Interviewer: What is the target, and where does the binder sit?

Designer: It is the C-terminal domain of human SAGA-associated factor 29, or SGF29. A 67-residue minibinder lays two helices across a site of acidic loops, tyrosines, prolines and leucines. Structures and binding changes alike are computed, not measured, reflecting a model's assessment of each variant's interface.

Interviewer: The target sequence is: GDYVARPGDKVAARVKAVDGDEQWILAEVVSYSHATNKYEVDDIDEEGKERHTLSRRRVIPLPQWKANPETDPEALFQKEQLVLALYPQTTCFYRALIHAPPQRPQDDYSVLFEDTSYADGYSPPLNVAQRYVVACKEPKKK

The starting binder, our first parent, is: GEGLSSSERRRERREERREAVTAMALFYLEMRSYFIERGDEEGLRELEEFFREFMEELEREQRRLFQ

Structure prediction before any mutation:
């Protein structure tokens, strides 16, 4: 919707490399300009911070609360739903299908990452915390 | 030119880490198939526990890297 992430919030940010390849990374909001409708975000990893200026559509705020499956089931992604999920050991989000939603608020999602390295195109189930799973923004049918 | 930029190094390291996880997951799937085919329930149970522990370690490492 119209929500604007605030300084310090964690986001998934779509950044473009020099060669044109794009990647969704874990980042932290530095600021948002209402005049230009652009974020400044920092890519934070082991090598330190790297700042990017990005249009609003390139930034997806991460959840700030864990959904309780008993009280907030509608807030959870459902089995087979396409998402972006933070890949283990990395600071990058990749396309994945929900394999199982959490049964308790402290539980992770179980997801199947799209990956051609596997015979059927998907990883075995891997766990990803709720805060690192967001809706996959796919374009409407052309 | 000069080798990889900071952004390129981050991307390469992230891909290397993803590839390492993929290698472990492929090993798991291969061994799972092996134990299922042989009807080795004890081997399968031990493999499933191993992979669960591997996944728990991945989560702990990821948490350490970010905070």
């Amino acid at each position: 919707g119209d929500y604007v992430a605030r300084p310090g919030d964690k986001v998934a940010a779509r950044v473009k490399a020099v060669d044109g390849d794009e990647q969704w990374i874990l980042a932290e909001v530095v600021s948002y300009s209402h005049a230009t409708n652009k974020y400044e975000v920092d890519d934070i990893d082991e090598e330190g911070k790297e700042r990017h200026t990005l249009s609003r559509r390139r930034v997806i705020p991460l959840p700030q609360w864990k959904a309780n499956p008993e009280t907030d089931p509608e807030a959870l992604f459902q089995k087979e739903q396409l998402v972006l999920a933070l890949y283990p050991q990395t600071t990058c989000f990749y396309r994945a299908l929900i394999h199982a939603p959490p049964q308790r608020p402290q539980d992770d999602y179980s997801v199947l990452f799209e990956d051609t390295s596997y015979a059927d195109g998907y990883s075995p189930p891997l766990n990803v915390a709720q805060r690192y799973v967001v809706a996959c923004k796919e374009p409407k049918k052309k | 030119g000069e080798g990889l930029s900071s952004s390129e190094r981050r991307r390469e390291r992230r891909e290397e880490r993803r590839e390492a996880v993929t290698a472990m997951a492929l090993f798991y799937l291969e061994m799972r198939s092996y134990f299922i085919e042989r009807g080795d329930e004890e081997g399968l149970r031990e493999l499933e526990e191993f992979f669960r522990e591997f996944m728990e370690e991945l989560e702990r490492e990821q948490r350490r890297l970010f905070q």

What happens with the swaps R9Y/A25I?

Designer: In the first helix, Arg9 pairs with the target's Glu47, and Ala25 rests on its Tyr118 and Pro124. Predicted binding is slightly stronger, making this the parent. Tyr9 lies against Glu47, while Ile25 also reaches target Leu126. The added nonpolar contact may help, though neither swap is isolated.

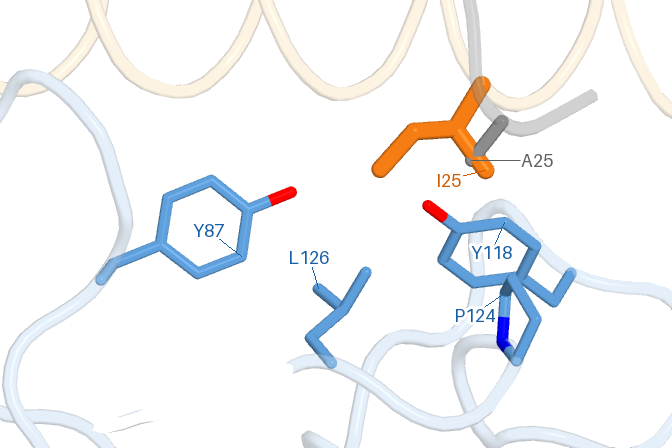
A25I by target Tyr118, Pro124 and Leu126, with the old side chain gray, the new orange and target residues blue. These views use one predicted model apiece and draw its polar contacts as dashes; some don't hold up in repeat predictions, and the text doesn't count them.

Interviewer: And I25G/E59Q/R63E?

Designer: Ile25 covers that nonpolar patch. In the second helix, Glu59 hydrogen-bonds to target Asn127 near the like-charged Asp108, and Arg63 has no lasting partner. Predicted binding is about the same, so the parent stays. Gly25 only grazes the patch, while Gln59 bonds to Asp108; perhaps relieved repulsion offsets lost packing.

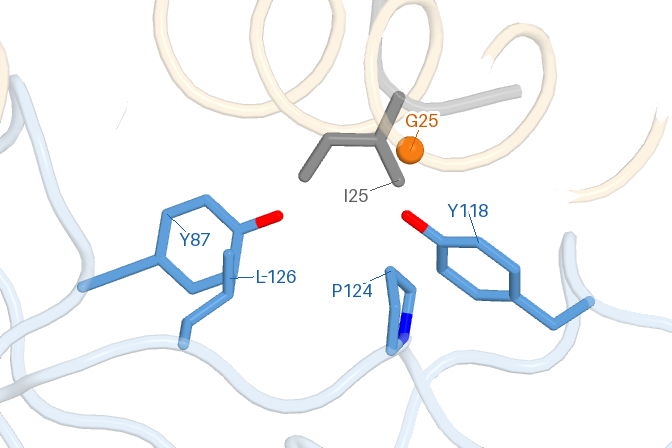
I25G beside target Tyr118, Pro124 and Leu126.

Interviewer: What about S5Y/R13N/T22M?

Designer: Ser5 brushes target Val18, Arg13 pairs with Glu47, and Thr22 bonds to Tyr87 and touches Tyr118. The variant is computed to be strongly unfavorable and is dropped. The binder shifts, Tyr5 merely skims Glu47, Asn13 has no partner, and Met22 lies on target Ser117 and Tyr118 without the hydrogen bond. Losing polar anchors may be the cost.

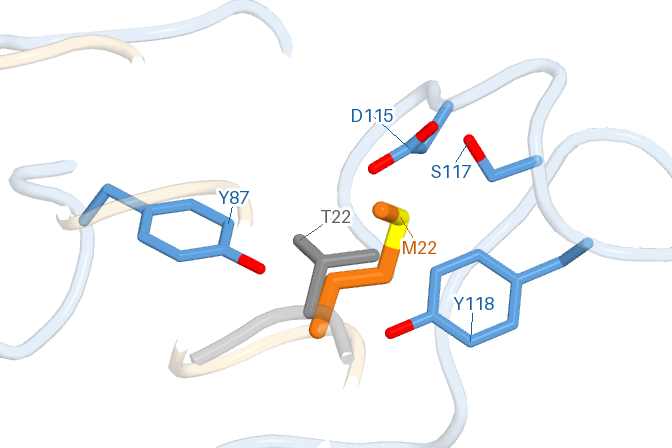
T22M among target Tyr87, Ser117 and Tyr118.

Interviewer: How does L26R/F66Y fare?

Designer: The binder's Leu26 touches target Ser117 and Tyr118; Phe66 sits on the target's Lys10, Leu26, Ile44 and Tyr132. Predicted binding is weaker, and the parent stands. Arg26 keeps the same neighbors, but Tyr66 leaves the nonpolar residues for target Lys10 and Arg131. Either position may prefer a less polar side chain.

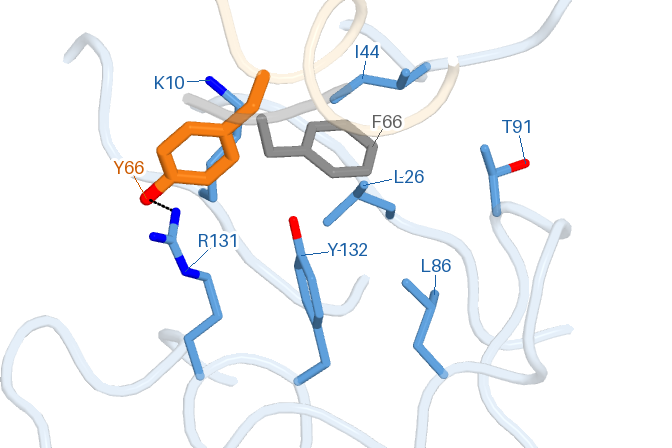
F66Y with target Lys10, Leu26, Arg131 and Tyr132.

Interviewer: And V21I/Q62T/F66L?

Designer: Val21 meets target Tyr87, Pro88 and Gln89, while Gln62 touches Leu86 and Tyr132, beside Phe66's patch. Predicted binding hardly moves, so nothing is kept. Ile21 loses Pro88, Thr62 bonds to Gln89's backbone, and Leu66 contacts target Leu26, Leu86 and Tyr132. It looks like an even exchange.

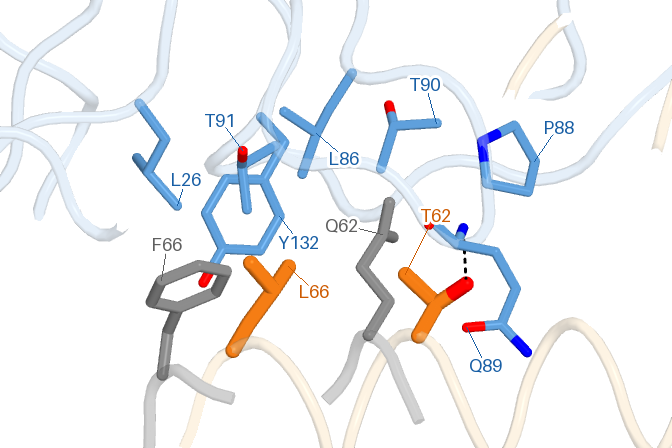
Q62T/F66L near target Leu26, Leu86, Gln89 and Tyr132.

Interviewer: What does S7R/I25G/F51W do?

Designer: Ser7 scarcely reaches the target, Ile25 covers its Tyr118, Pro124 and Leu126, and Phe51 makes no stable contact. This is computed to be favorable and becomes the parent. Arg7 forms a salt bridge with target Glu50, and Trp51 settles on Pro124 and Leu126 as Gly25 withdraws. The charge pair may help, and glycine may leave room for tryptophan.

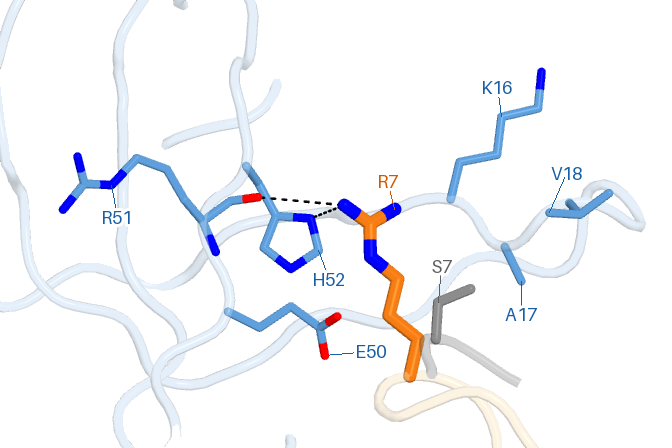
S7R beside target Glu50, Arg51 and His52.

Interviewer: How about V21I/E59Q/R63E/F66I?

Designer: Val21 touches target Tyr87 and Gln89, Glu59 sits near Asp108, Arg63 is free, and Phe66 now meets Lys10, Arg131 and Tyr132. Predicted binding is slightly stronger, and all four carry forward. Ile21 adds target Pro88, Gln59 bonds to Asp108, Glu63 stays free, and Ile66 rests on target Leu26 and Tyr132. Better packing or less repulsion could explain it.

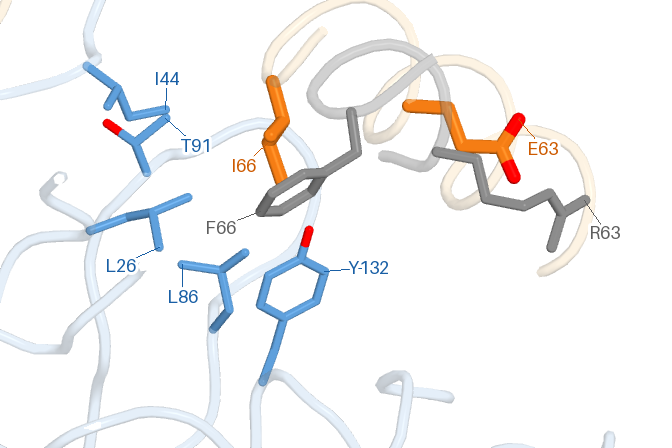
R63E/F66I near target Leu26 and Tyr132, with the old binder laid onto the new pose.

Interviewer: And Y9R/T22R/L29Y?

Designer: Tyr9 is now unengaged, Thr22 bonds to target Asp115 and Tyr118, and Leu29 lies on Tyr118 and Pro124. The set is computed to be neutral and is left behind. Arg9 finds no partner, Arg22 pairs with Asp115, and Tyr29 bonds to the target backbone. Binder Arg10 loses its bridge to target Glu50, so gains and losses may cancel.

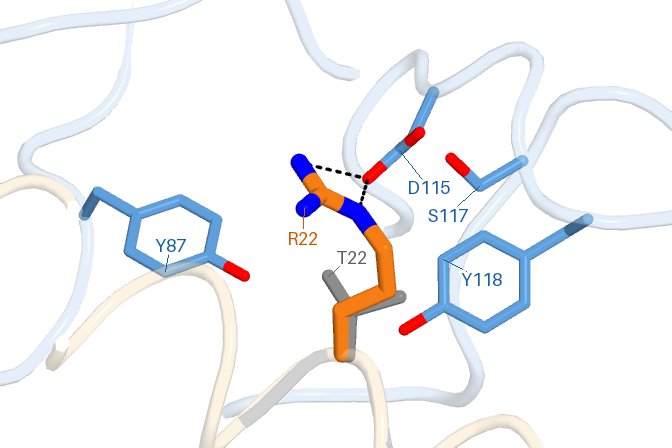
T22R among target Asp115, Ser117 and Tyr118.

Interviewer: What comes of R7S/I21V/M55S?

Designer: Arg7 pairs with target Glu50, Ile21 spans Tyr87 to Gln89, and Met55 touches Leu126. With predicted binding essentially level, the parent remains. Ser7 loses the bridge and Val21 loses Pro88, but Ser55 bonds to target Asn127's backbone. New salt bridges from binder Arg10 and Arg11 may also compensate.

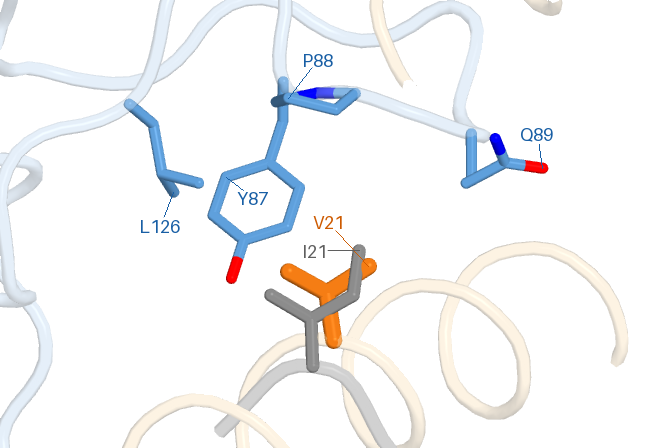
I21V beside target Tyr87, Pro88 and Gln89.

Interviewer: And R10Y/G25W/E61Q?

Designer: Arg10 bridges target Asp45 and Glu50, Gly25 grazes Tyr118 and Pro124, and Glu61 bonds to Gln89. Predicted binding is far weaker, so the variant is discarded. Gln61 keeps its bond, but Tyr10 trades salt bridges for backbone hydrogen bonds. Trp25 covers the patch while binder Tyr28 and Leu29 lose contacts there. Lost charge pairing and crowding are both plausible.

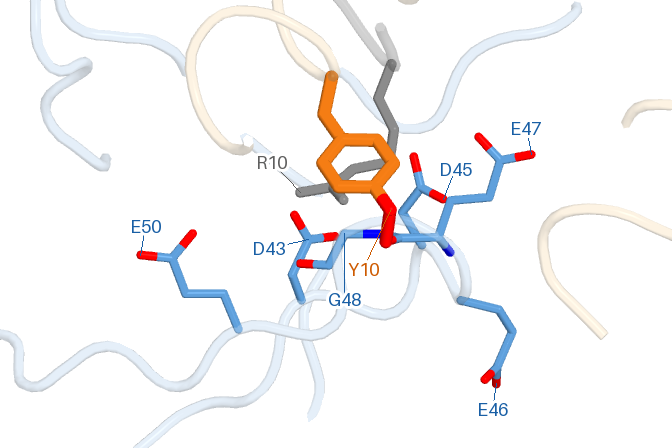
R10Y near target Asp45, Glu47, Gly48 and Glu50.

Interviewer: What does T22K do alone?

Designer: Thr22 bonds to target Asp115 and, through its backbone, Tyr118. The swap is computed to be about neutral and isn't retained. Lys22 keeps Tyr118 and bonds to target Ser117 instead of Asp115, apparently a fair trade.

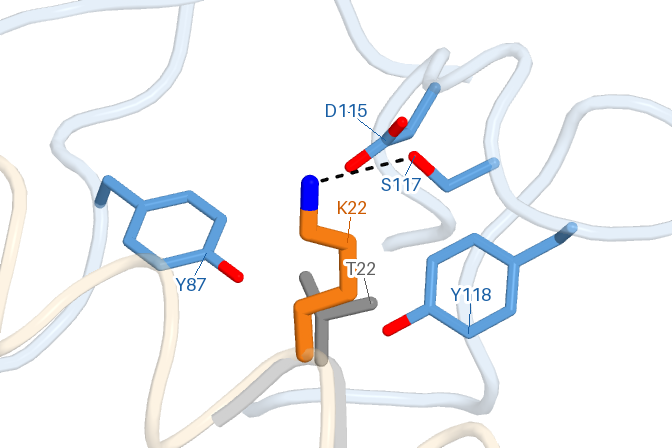
T22K with target Asp115, Ser117 and Tyr118.

Interviewer: How about R7S/L29D/W51F/I66F?

Designer: Arg7 pairs with target Glu50, Leu29 and Trp51 flank its Pro124, and Ile66 touches its Leu26 and Tyr132. This combination is computed to be highly unfavorable, leaving the parent in place. Ser7 and Asp29 almost lose contact, Phe51 lacks tryptophan's bond to target Pro125's backbone, and Phe66 meets target Leu26, Ile44 and Thr91. A carboxylate beside a nonpolar patch is a likely contributor, though not isolated.

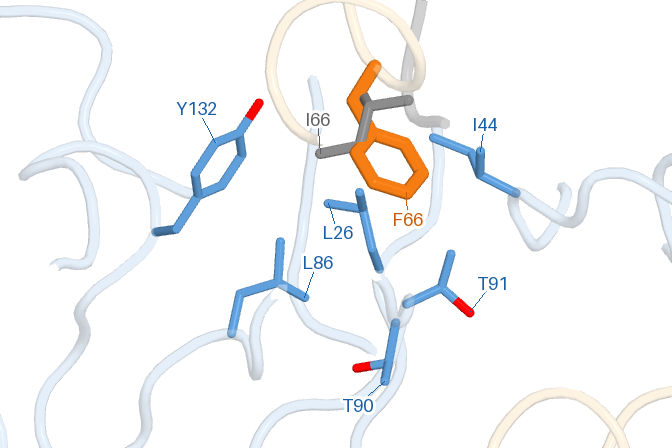
I66F among target Leu26, Ile44, Thr91 and Tyr132.

Interviewer: And R11H/T22H/L65N?

Designer: Arg11 brushes target Val18 and Asp19, Thr22 bonds to Asp115, and Leu65 lies along Gln89, Thr90 and Thr91. Predicted binding weakens, so these are dropped. His11 touches Val18, His22 bonds to target Ser117, and Asn65 has only a bond to Gln89. Since Lys22 makes a similar trade harmlessly, losing Leu65's packing is a reasonable suspect.

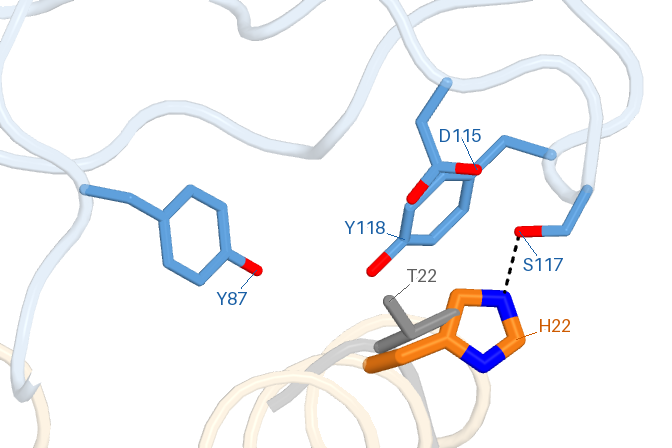
T22H beside target Asp115, Ser117 and Tyr118.

Interviewer: What happens with T22R/M55A/Q62T?

Designer: Thr22 holds target Asp115, Met55 touches Leu126, and Gln62 meets Pro88 and the backbone of Gln89 and Thr90. Predicted binding is stronger, giving a new parent. Arg22 forms a salt bridge with Asp115, bonds to target Ser117 and lies on Tyr118. Ala55 retains Leu126, and Thr62 the Gln89 bond. Arginine seems well suited, but the earlier variant containing it is neutral, so its companions probably matter.

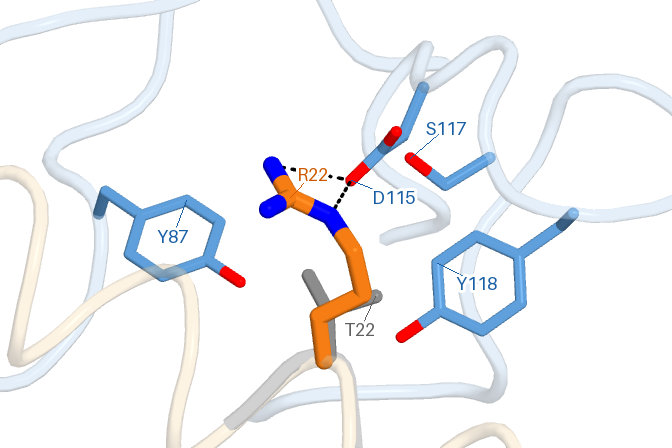
T22R with target Tyr87, Asp115, Ser117 and Tyr118.

Interviewer: And G25W/L65H/I66F?

Designer: Gly25 skims target Tyr118 and Pro124, Leu65 rests on its Gln89 and Thr90, and Ile66 on its Leu26 and Tyr132. Predicted binding is much weaker; the parent holds. Trp25 bonds to Tyr118 and Phe66 reaches target Ile44, but His65 disengages, and binder Arg17, Arg18 and Arg22 lose contacts. Bulk at 25 may disturb the first helix's seating, on top of the packing lost at 65.

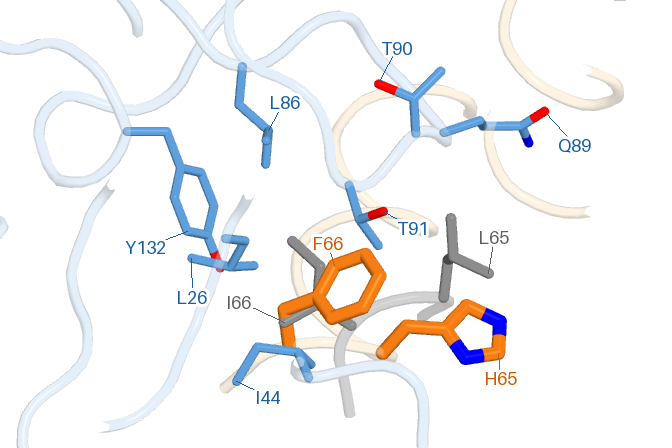
L65H/I66F near target Leu26, Ile44, Gln89 and Thr90.

Interviewer: What about R7S/A55S/Q59S?

Designer: Arg7 contacts target Val18 and Glu50, Ala55 touches Leu126, and Gln59 touches Asp108. The computed effect is negligible, so none carries forward. Ser7 loses the salt bridge, while Ser55 bonds to target Asn127 and Ser59 to Asp108, possibly making up for it.

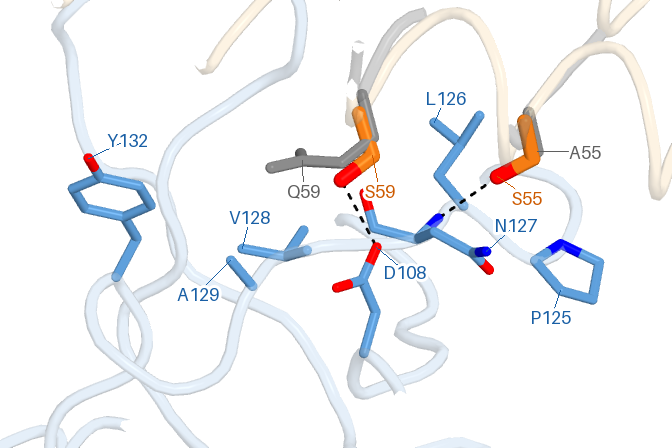
A55S/Q59S beside target Asp108, Leu126 and Asn127.

Interviewer: And R18I by itself?

Designer: Binder Arg18 lies against target Tyr87 and Tyr94, with no salt bridge in this parent. The swap is computed to be slightly favorable and is kept. Ile18 holds both tyrosines and adds target Thr90. A branched nonpolar side chain probably suits those rings better than an unpaired charge.

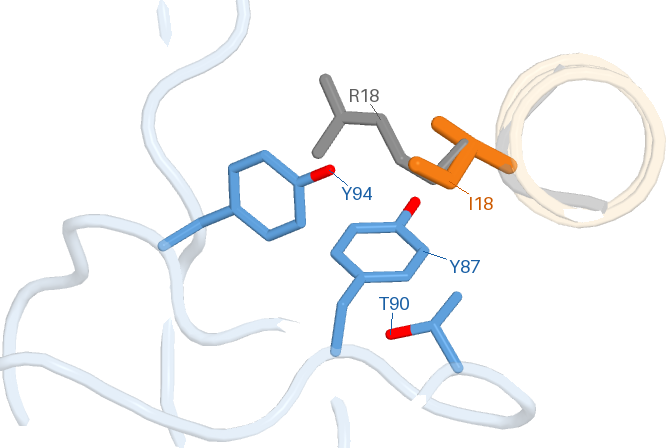
R18I among target Tyr87, Thr90 and Tyr94.

Interviewer: How does I21V/Q59S/E63R fare?

Designer: Ile21 touches target Tyr87, Pro88 and Leu126, Gln59 meets Asp108 and Asn127, and Glu63 grazes Ala129 and Tyr132. Predicted binding is little changed, and the parent stays. Val21 gives up Pro88, while Ser59 and Arg63 both engage Asp108. Those polar gains may be too exposed to add much.

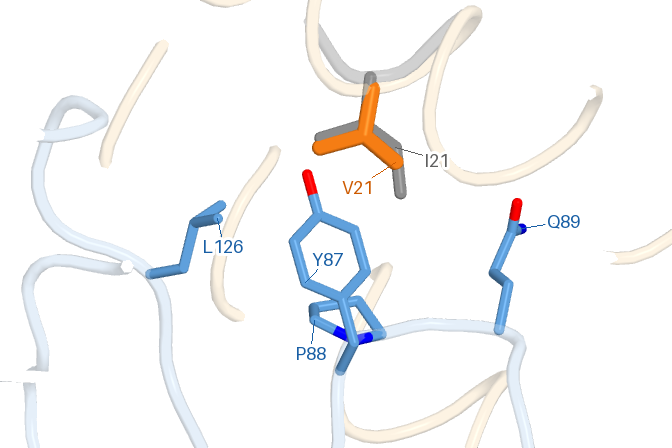
I21V with target Tyr87, Pro88 and Leu126.

Interviewer: And R7K/G25F/W51K?

Designer: Arg7 pairs with target Glu50, Gly25 makes little contact, and Trp51 covers target Pro124 and Leu126 while bonding to Pro125. This is computed to be unfavorable and is set aside. Lys7 keeps the bridge and Phe25 reaches the patch, but Lys51 nearly lets go. Phenylalanine at 25 apparently cannot replace what tryptophan supplies from 51.

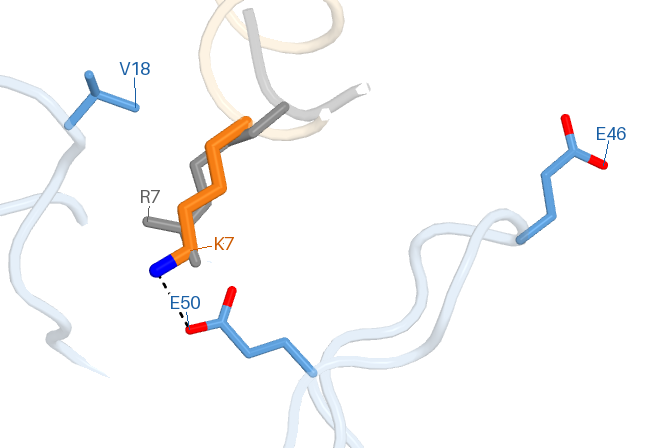
R7K near target Val18, Glu46 and Glu50.

Interviewer: Which design is best overall?

Designer: The parent that gains Ile18, with predicted binding far stronger than the start's. It carries S7R/R9Y/R18I/V21I/T22R/A25G/F51W/M55A/E59Q/Q62T/R63E/F66I.

Its sequence is: GEGLSSREYRRERREERIEAIRAMGLFYLEMRSYFIERGDEEGLRELEEFWREFAEELQRETERLIQ

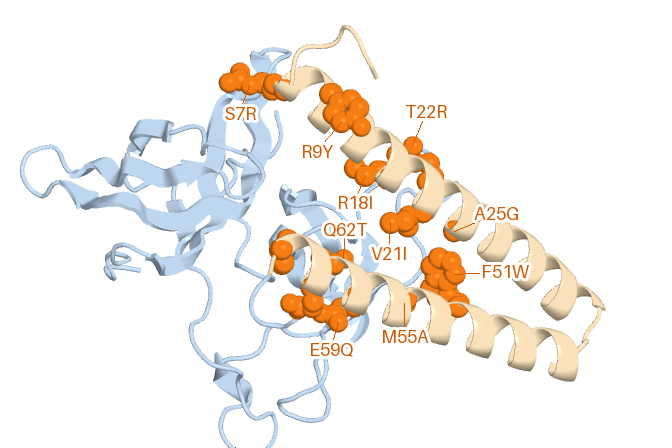
The final complex, with the target pale blue, the binder pale orange and side chains that differ from the start as orange spheres.

Interviewer: So what does this target want from a binder?

Designer: The predictions favor a nonpolar center with charged anchors beside it, though most evidence comes from grouped swaps. Binder Ile18 and Ile21 sit around target Tyr87. Binder Leu26, Tyr28, Leu29 and Trp51 cover the target's Tyr118, Pro124 and Leu126, with a small residue at 25 accompanying the tryptophan. Along the second helix, Leu58 and Leu65 lie on the target's Gln89 loop, Glu61 and Thr62 hydrogen-bond to it, and Ile66 meets target Leu26, Ile44 and Tyr132.

Binder Arg7 and Arg10 face the acidic loop from target Asp45 to Glu50, although Arg7 can be traded away in some combinations. Position 22 suits a hydrogen-bond donor, such as arginine reaching target Asp115, while 55 and 59 tolerate small polar residues. The predictions disfavor variants that remove Arg10's charge, put methionine at 22 or a large aromatic at 25, bring charge to 26, 29 or 51, or make 65 or 66 polar.